# Fitting a two-helix minibinder to a response regulator receiver protein

The site on this response regulator receiver protein from Mahella australiensis posed a problem of mixed chemistry. Leucine, isoleucine and aromatic side chains offered surface to bury, but arginines, a glutamate and polar amides lay among them. Covering the oily patches risked taking water from those polar groups without giving them a partner in return.

The target sequence: MVIVYTGMEELDKAVADAVNGKQGFYADYLLEEKEADTVITSTNIETKIPLKDFLFALRRDNKRVILLVGDEKSPYIGYALALGIYDLVFDPVTIDAIAQRYKNPARFTDVAQMYLGLRSRVSFEDPVTKTAAAVTPDGNGNAEIAKEQLKGIFRLMGKTNNKENINEMLLDLEQILIQQII

The starting 71-residue binder: GKRKRTKREIRAQMARDKSLRDRIKAAFLVLYFMAHDAGDKPKADQTWRMKNTVMGIFAYLLNELEIEEAQ

Co-folded model of the target and the binder:
Amino acid sequence: MVIVYTGMEELDKAVADAVNGKQGFYADYLLEEKEADTVITSTNIETKIPLKDFLFALRRDNKRVILLVGDEKSPYIGYALALGIYDLVFDPVTIDAIAQRYKNPARFTDVAQMYLGLRSRVSFEDPVTKTAAAVTPDGNGNAEIAKEQLKGIFRLMGKTNNKENINEMLLDLEQILIQQII
Amino acid sequence: GKRKRTKREIRAQMARDKSLRDRIKAAFLVLYFMAHDAGDKPKADQTWRMKNTVMGIFAYLLNELEIEEAQ
Repeated sequence: MVIVYTGMEELDKAVADAVNGKQGFYADYLLEEKEADTVITSTNIETKIPLKDFLFALRRDNKRVILLVGDEKSPYIGYALALGIYDLVFDPVTIDAIAQRYKNPARFTDVAQMYLGLRSRVSFEDPVTKTAAAVTPDGNGNAEIAKEQLKGIFRLMGKTNNKENINEMLLDLEQILIQQII
Repeated sequence: GKRKRTKREIRAQMARDKSLRDRIKAAFLVLYFMAHDAGDKPKADQTWRMKNTVMGIFAYLLNELEIEEAQ
């Protein structure tokens, strides 16, 4: 089932009709309705929690998100792509554009160039390091622990990295992760 | 050389480390949701744990820079 809630009531009704979905009237309904496997929503909705956390919760619940982002300069695009939200709809928004996106889901390959161009501008300013904040390495032992942790991560990815500089190892890690994504 | 870094040099390194942290976090999240959407729970869980470990390493690095800046 598809729920439509973009904060634009007339658009929501028309899109819901076009995709044989249900119109929503508040953001929390998108999370509360367990029968919804797809949501059509906007970065302009009002949410009780930060919008980024709301989108994360939708994706954690395995919901497909079709997201109206306004224009290509939206600060939410990079974050959305990192959450696996590939079904982006840009202004000017039409009922047909949304319905076509619904019928033709985007894949990462459709947005790969956009992701690569935006990744240097993505920001995770909100409380993302909750688990990392709990890990407080001690002085001299922390650098050695960090290197051994990184070596273990490289081994899990089938790589050997014996560099002495943690920053250089982390640069290598970024390149390996990007290669796995593309 | 054991040259002491200026506060300006330390802040530049902090900015570089924060940028790299966020790029790596984004990359891990992409891989996590690819595994998650494919129903591959073991791979999703492993990816999530690797992300948290690496975020802890960045927390350590940034804390060391803050200590150095304060001296």

Every structure and binding effect here was predicted by computer, and none was measured. Each round tested swaps in the reference, the best design up to that point.

## Along the target's L170 helix and its margins

When F58I was introduced into the starting design, predicted binding declined sharply. The binder's F58, on its second helix, had rested against the target's L170, and with isoleucine there the complex could no longer be modelled reliably. A shorter, beta-branched side chain may have fitted poorly, though no trustworthy contacts remained to confirm that. The swap was dropped.

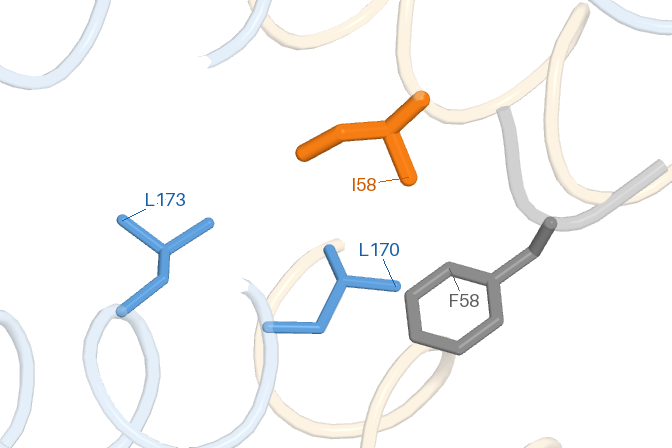
F58I, overlaid on the earlier design's pose near target L170 and L173, with the old side chain gray, the new one orange and target residues blue. Dashes in these pictures mark polar contacts in a single prediction; the text follows the consensus of the predictions, so the two can differ.

With Q46A and T53E, the binder was predicted to hold the target about as firmly. On the second helix, Q46 had only grazed the target's L156, and alanine made no lasting contact. T53 had lain against target Q149 and I153, whereas glutamate merely brushed I153, which the binder's M50 also let go. These contacts appeared to matter little, and neither swap was kept.

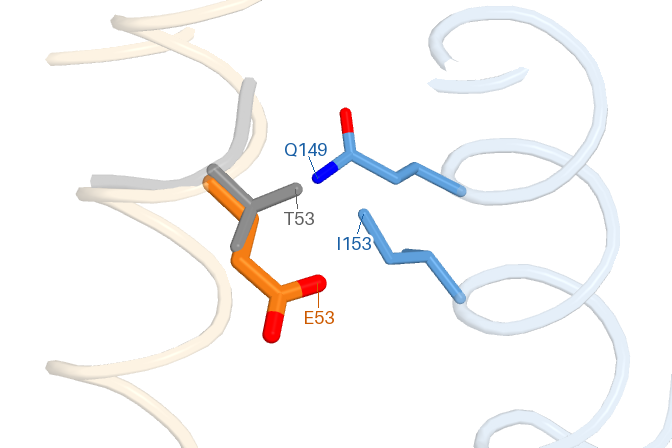
T53E beside target Q149 and I153.

The computed verdict on R23E with F58L was weaker binding. On the first helix, R23 had formed a salt bridge with the target's E174, despite lying near the like-charged R119. Glutamate kept the same neighbours but set negative charge against E174. Leucine at 58 still reached target L170, while the binder's I24 lost target L173. Charge repulsion and the missing aromatic ring were both plausible causes, and both swaps were discarded.

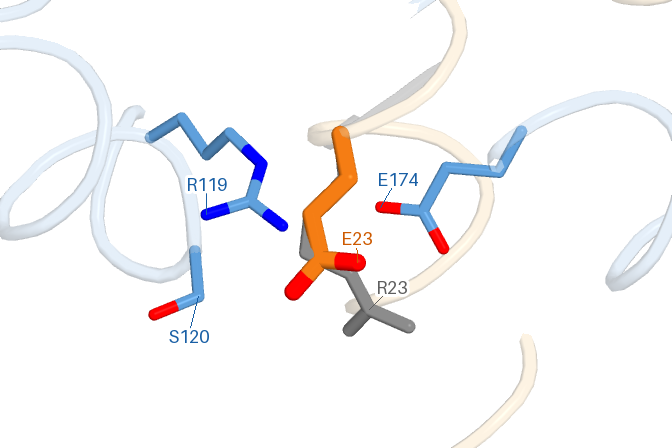
R23E among target R119, S120 and E174.

With A59M in place, predicted binding was far weaker than for the reference. The binder's A59, on the second helix, had no persistent contact with the target, yet methionine left the complex without a dependable structure. The contacts did not explain this, although a longer side chain might have crowded the target or disturbed the binder's fold. Alanine stayed.

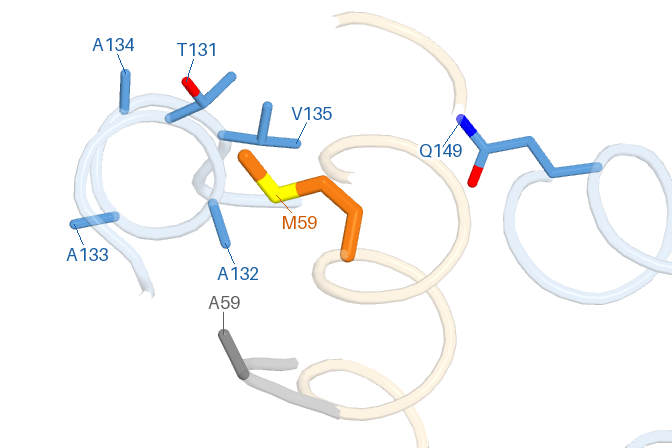
A59M, overlaid on the earlier design's pose near target T131 to V135 and Q149.

## The first helix, from F124 to the target's C-terminus

When L20V and K25A were introduced, modelled binding held steady. The binder's L20 had spanned target L170, L171 and E174, and valine reached only L171. Alanine at 25 touched the target's loop residue F124, as lysine had. Neither leucine's reach nor lysine's charge seemed essential, but the reference was left unchanged.

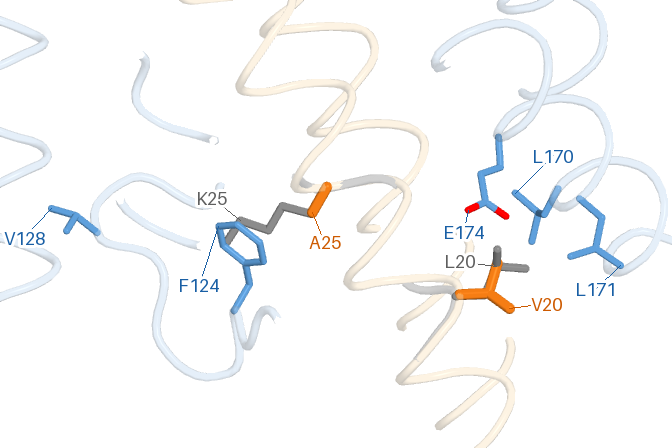
L20V and K25A with target F124, V128, L170, L171 and E174.

With A27F and F58K, the binder was expected to hold the target less firmly. The binder's A27 had touched only target L177, while phenylalanine spread to Y115, R119, E174, I178 and I181 as well. Lysine at 58 stayed against target L170 and hydrogen-bonded to N167. Elsewhere, binder F28 and M50 gained target M157, but D17 lost its hydrogen bond to target N167, D22 left F124 and I24 left L173.

The ring may have sat badly among charged groups, or lysine may have been a poor substitute for F58. The pairing could not separate these explanations, and neither swap was retained.

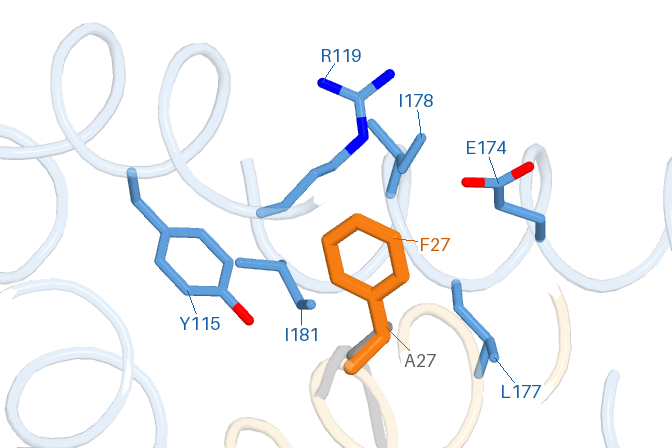
A27F among target Y115, R119, E174, L177, I178 and I181.

For M34R, the predicted verdict was improved binding. Late in the binder's first helix, methionine had leaned on the target's F108. Arginine instead lay along target I181 and hydrogen-bonded to its backbone. The binder's V30 also gained a backbone hydrogen bond with target A82, while L31 lost L177. Exposed carbonyls at the end of a helix welcome a positively charged donor, which probably explained why arginine suited the target's C-terminus. This design became the reference.

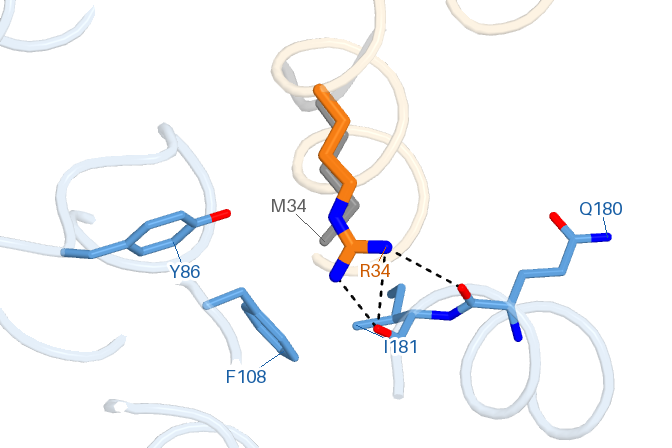
M34R near target Y86, F108, Q180 and I181.

## The rims of the interface

With H36Y in place, computed binding was weaker than for the new reference. Near the end of the first helix, H36 had hydrogen-bonded to the target's N62 and to the backbone of R60. Tyrosine touched both residues but kept only the backbone bond. The lost bond or the longer, hydroxyl-tipped ring might have been responsible, but the contacts did not settle it. Histidine was kept.

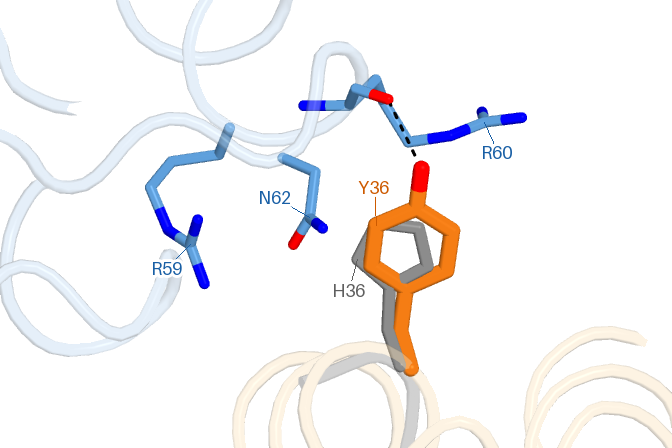
H36Y beside target R59, R60 and N62.

When R34N and Y60L were introduced, predicted binding declined. Asparagine, much shorter than arginine, lost target I181 and only skimmed Y86. On the second helix, Y60 had covered target N142 and A143 and hydrogen-bonded to the A143 backbone, whereas leucine retained just N142. Undoing the arginine's interaction probably cost something, though the lost ring could also have contributed. Both swaps were dropped.

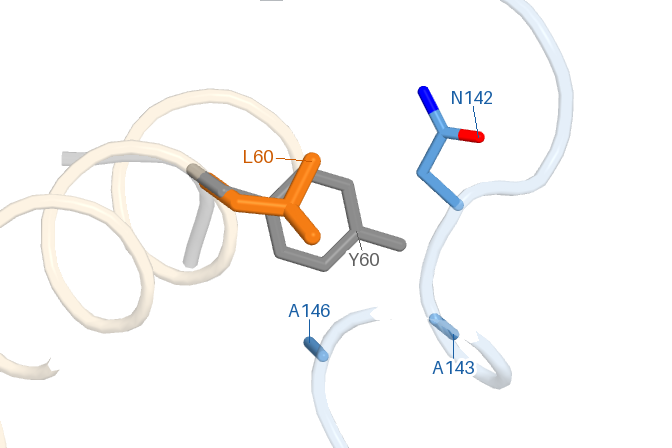
Y60L beside target N142, A143 and A146.

With R21E, the modelled binder held the target about as firmly. R21, on the first helix, had no regular partner, and glutamate came only fleetingly near target V128. The binder's R23 lost touch with target S120. Charge seemed unimportant at so peripheral a position, and the swap was not adopted.

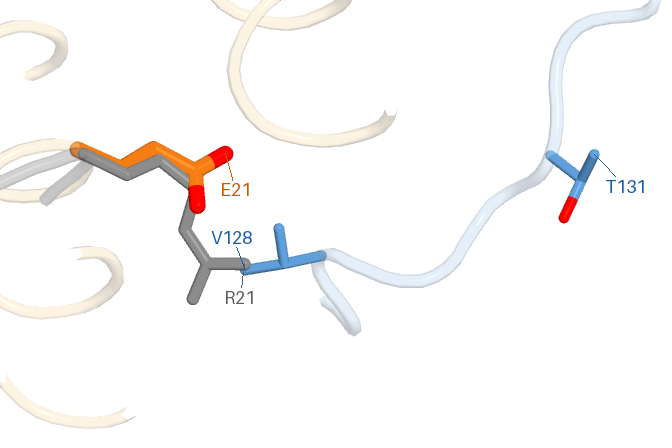
R21E near target V128 and T131.

The computed verdict on H36F with Y60W was little change. Phenylalanine lay against target R60 and N62 without either of histidine's hydrogen bonds. Tryptophan gave up the bond to target A143, but still covered N142 and A143 and extended to I166. Unless tryptophan was compensating, lost hydrogen bonding alone could not explain the earlier H36Y result. Neither swap was carried forward.

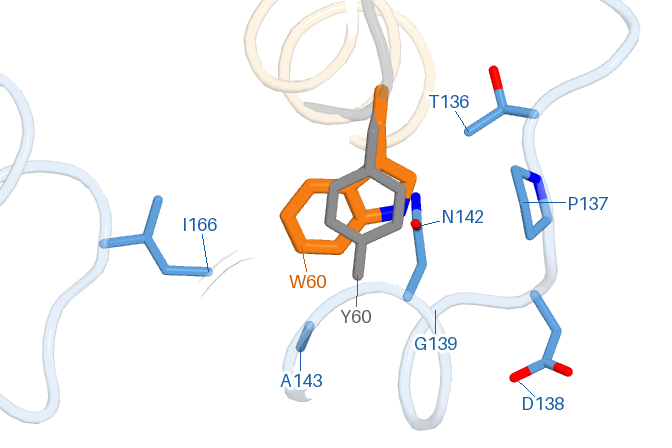
Y60W near target T136 to G139, N142, A143 and I166.

With I57V and L61N on the second helix, predicted binding was about the same as for the reference. Valine preserved isoleucine's contacts with target A146 and L150. Asparagine traded leucine's contact with target I166 for a hydrogen bond to N167. Binder M50, V54 and Y60 picked up target M157, I153 and A146 respectively, while R23 lost S120. The helix seemed able to resettle around smaller side chains, but the reference stood.

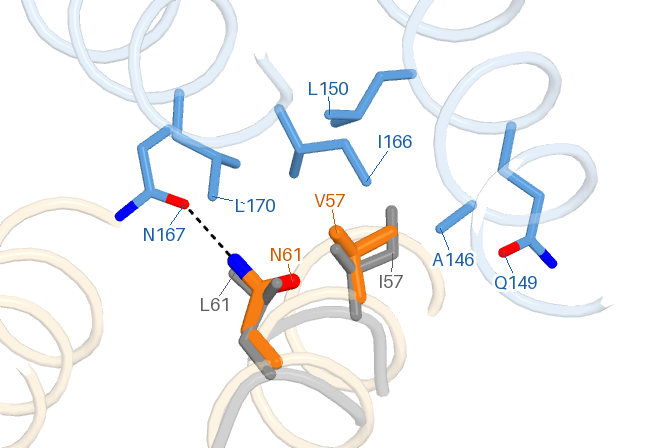
I57V and L61N with target A146, Q149, L150, I166, N167 and L170.

When Q13S and Y60W were introduced, modelled binding held steady. Early in the first helix, Q13 had scarcely reached target N167, and serine had no stable partner. Tryptophan covered target N142, A143, A146 and I166 without tyrosine's hydrogen bond, and binder R23 again lost target S120. Both pairings thus suggested that tryptophan was tolerated at 60 without offering an advantage. The swaps were set aside.

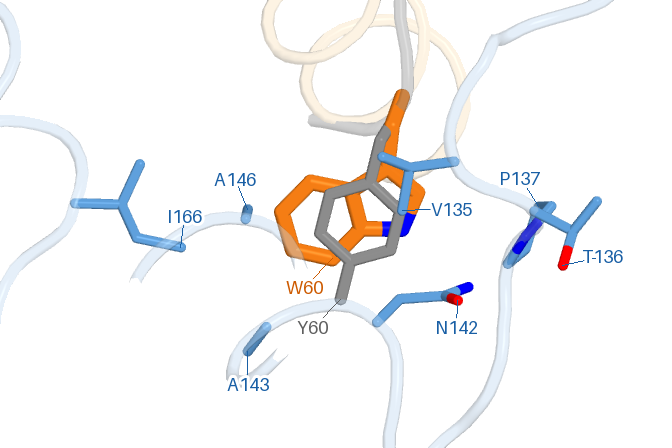
Y60W near target V135 to P137, N142, A143, A146 and I166.

## Around Y115, R119 and I153

With K25H and A27D, the binder was predicted to hold the target more firmly. Histidine lay against target F124, as lysine had. Aspartate kept alanine's contact with target L177, added I181, formed a salt bridge with R119 and hydrogen-bonded to Y115, including through the backbone. The binder's I24 shifted from target L170 to L177, and R23 no longer pressed against E174, though their salt bridge survived.

Pairing with R119 and Y115 plausibly outweighed the aspartate's closeness to the negative E174, and these were bonds that phenylalanine's ring could not supply. Still, neither swap was tested alone, so the credit belonged to the pair. Both joined R34 in the reference.

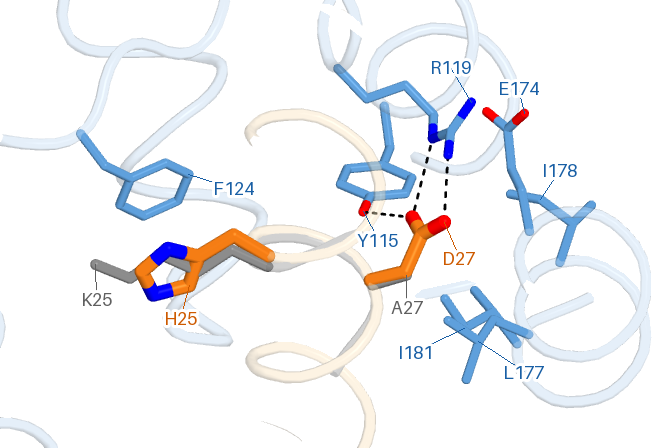
A27D and K25H with target Y115, R119, F124, E174, L177, I178 and I181.

For M50F, the predicted verdict was essentially unchanged binding. On the second helix, phenylalanine met target I153 and L156 just as methionine had, while the binder's I24 lost target L177. This hydrophobic patch appeared to accept either shape, and methionine remained.

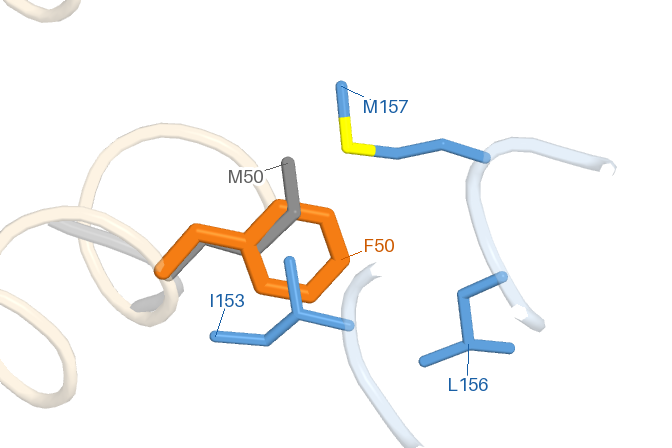
M50F beside target I153, L156 and M157.

## What the target wanted from a binder

The best design carried K25H, A27D and M34R. It had a confidently modelled interface and was predicted to bind far better than the starting design.

Its sequence: GKRKRTKREIRAQMARDKSLRDRIHADFLVLYFRAHDAGDKPKADQTWRMKNTVMGIFAYLLNELEIEEAQ

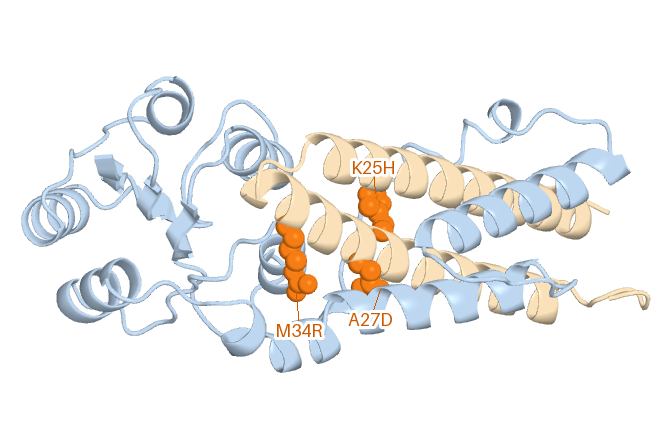
The whole final complex, with the target pale blue, the binder pale orange and the side chains that differ from the start as orange spheres.

The predictions favored a hydrophobic core with well-matched polar groups along its edges. Binder I24, F28, V54 and F58 covered target L170, L173 and L177, while L29, V30, F33 and W48 covered the region of F56, A82 and L83. Of these, only F58 was varied, and every design that replaced it fared worse, so phenylalanine was the safest choice.

The clearest computed gain from a single swap came from a long, positive donor at binder position 34, reaching the backbone of target Q180 and I181. The predictions also favored aspartate at 27, facing target Y115 and R119, together with histidine at 25. They supported keeping R23 opposite target E174, a small residue at 59 and an aromatic ring at 60. Binder D17 and D37 supplied further polar links, to target N167 and R59, but went untested.

Binder positions 13, 20, 21, 46, 50, 53, 57 and 61 tolerated the swaps tried. The predictions argued against isoleucine at 58, methionine at 59 and tyrosine at 36. Less certainly, because they came in pairs, they also argued against glutamate at 23, phenylalanine at 27, asparagine at 34 and leucine at 60.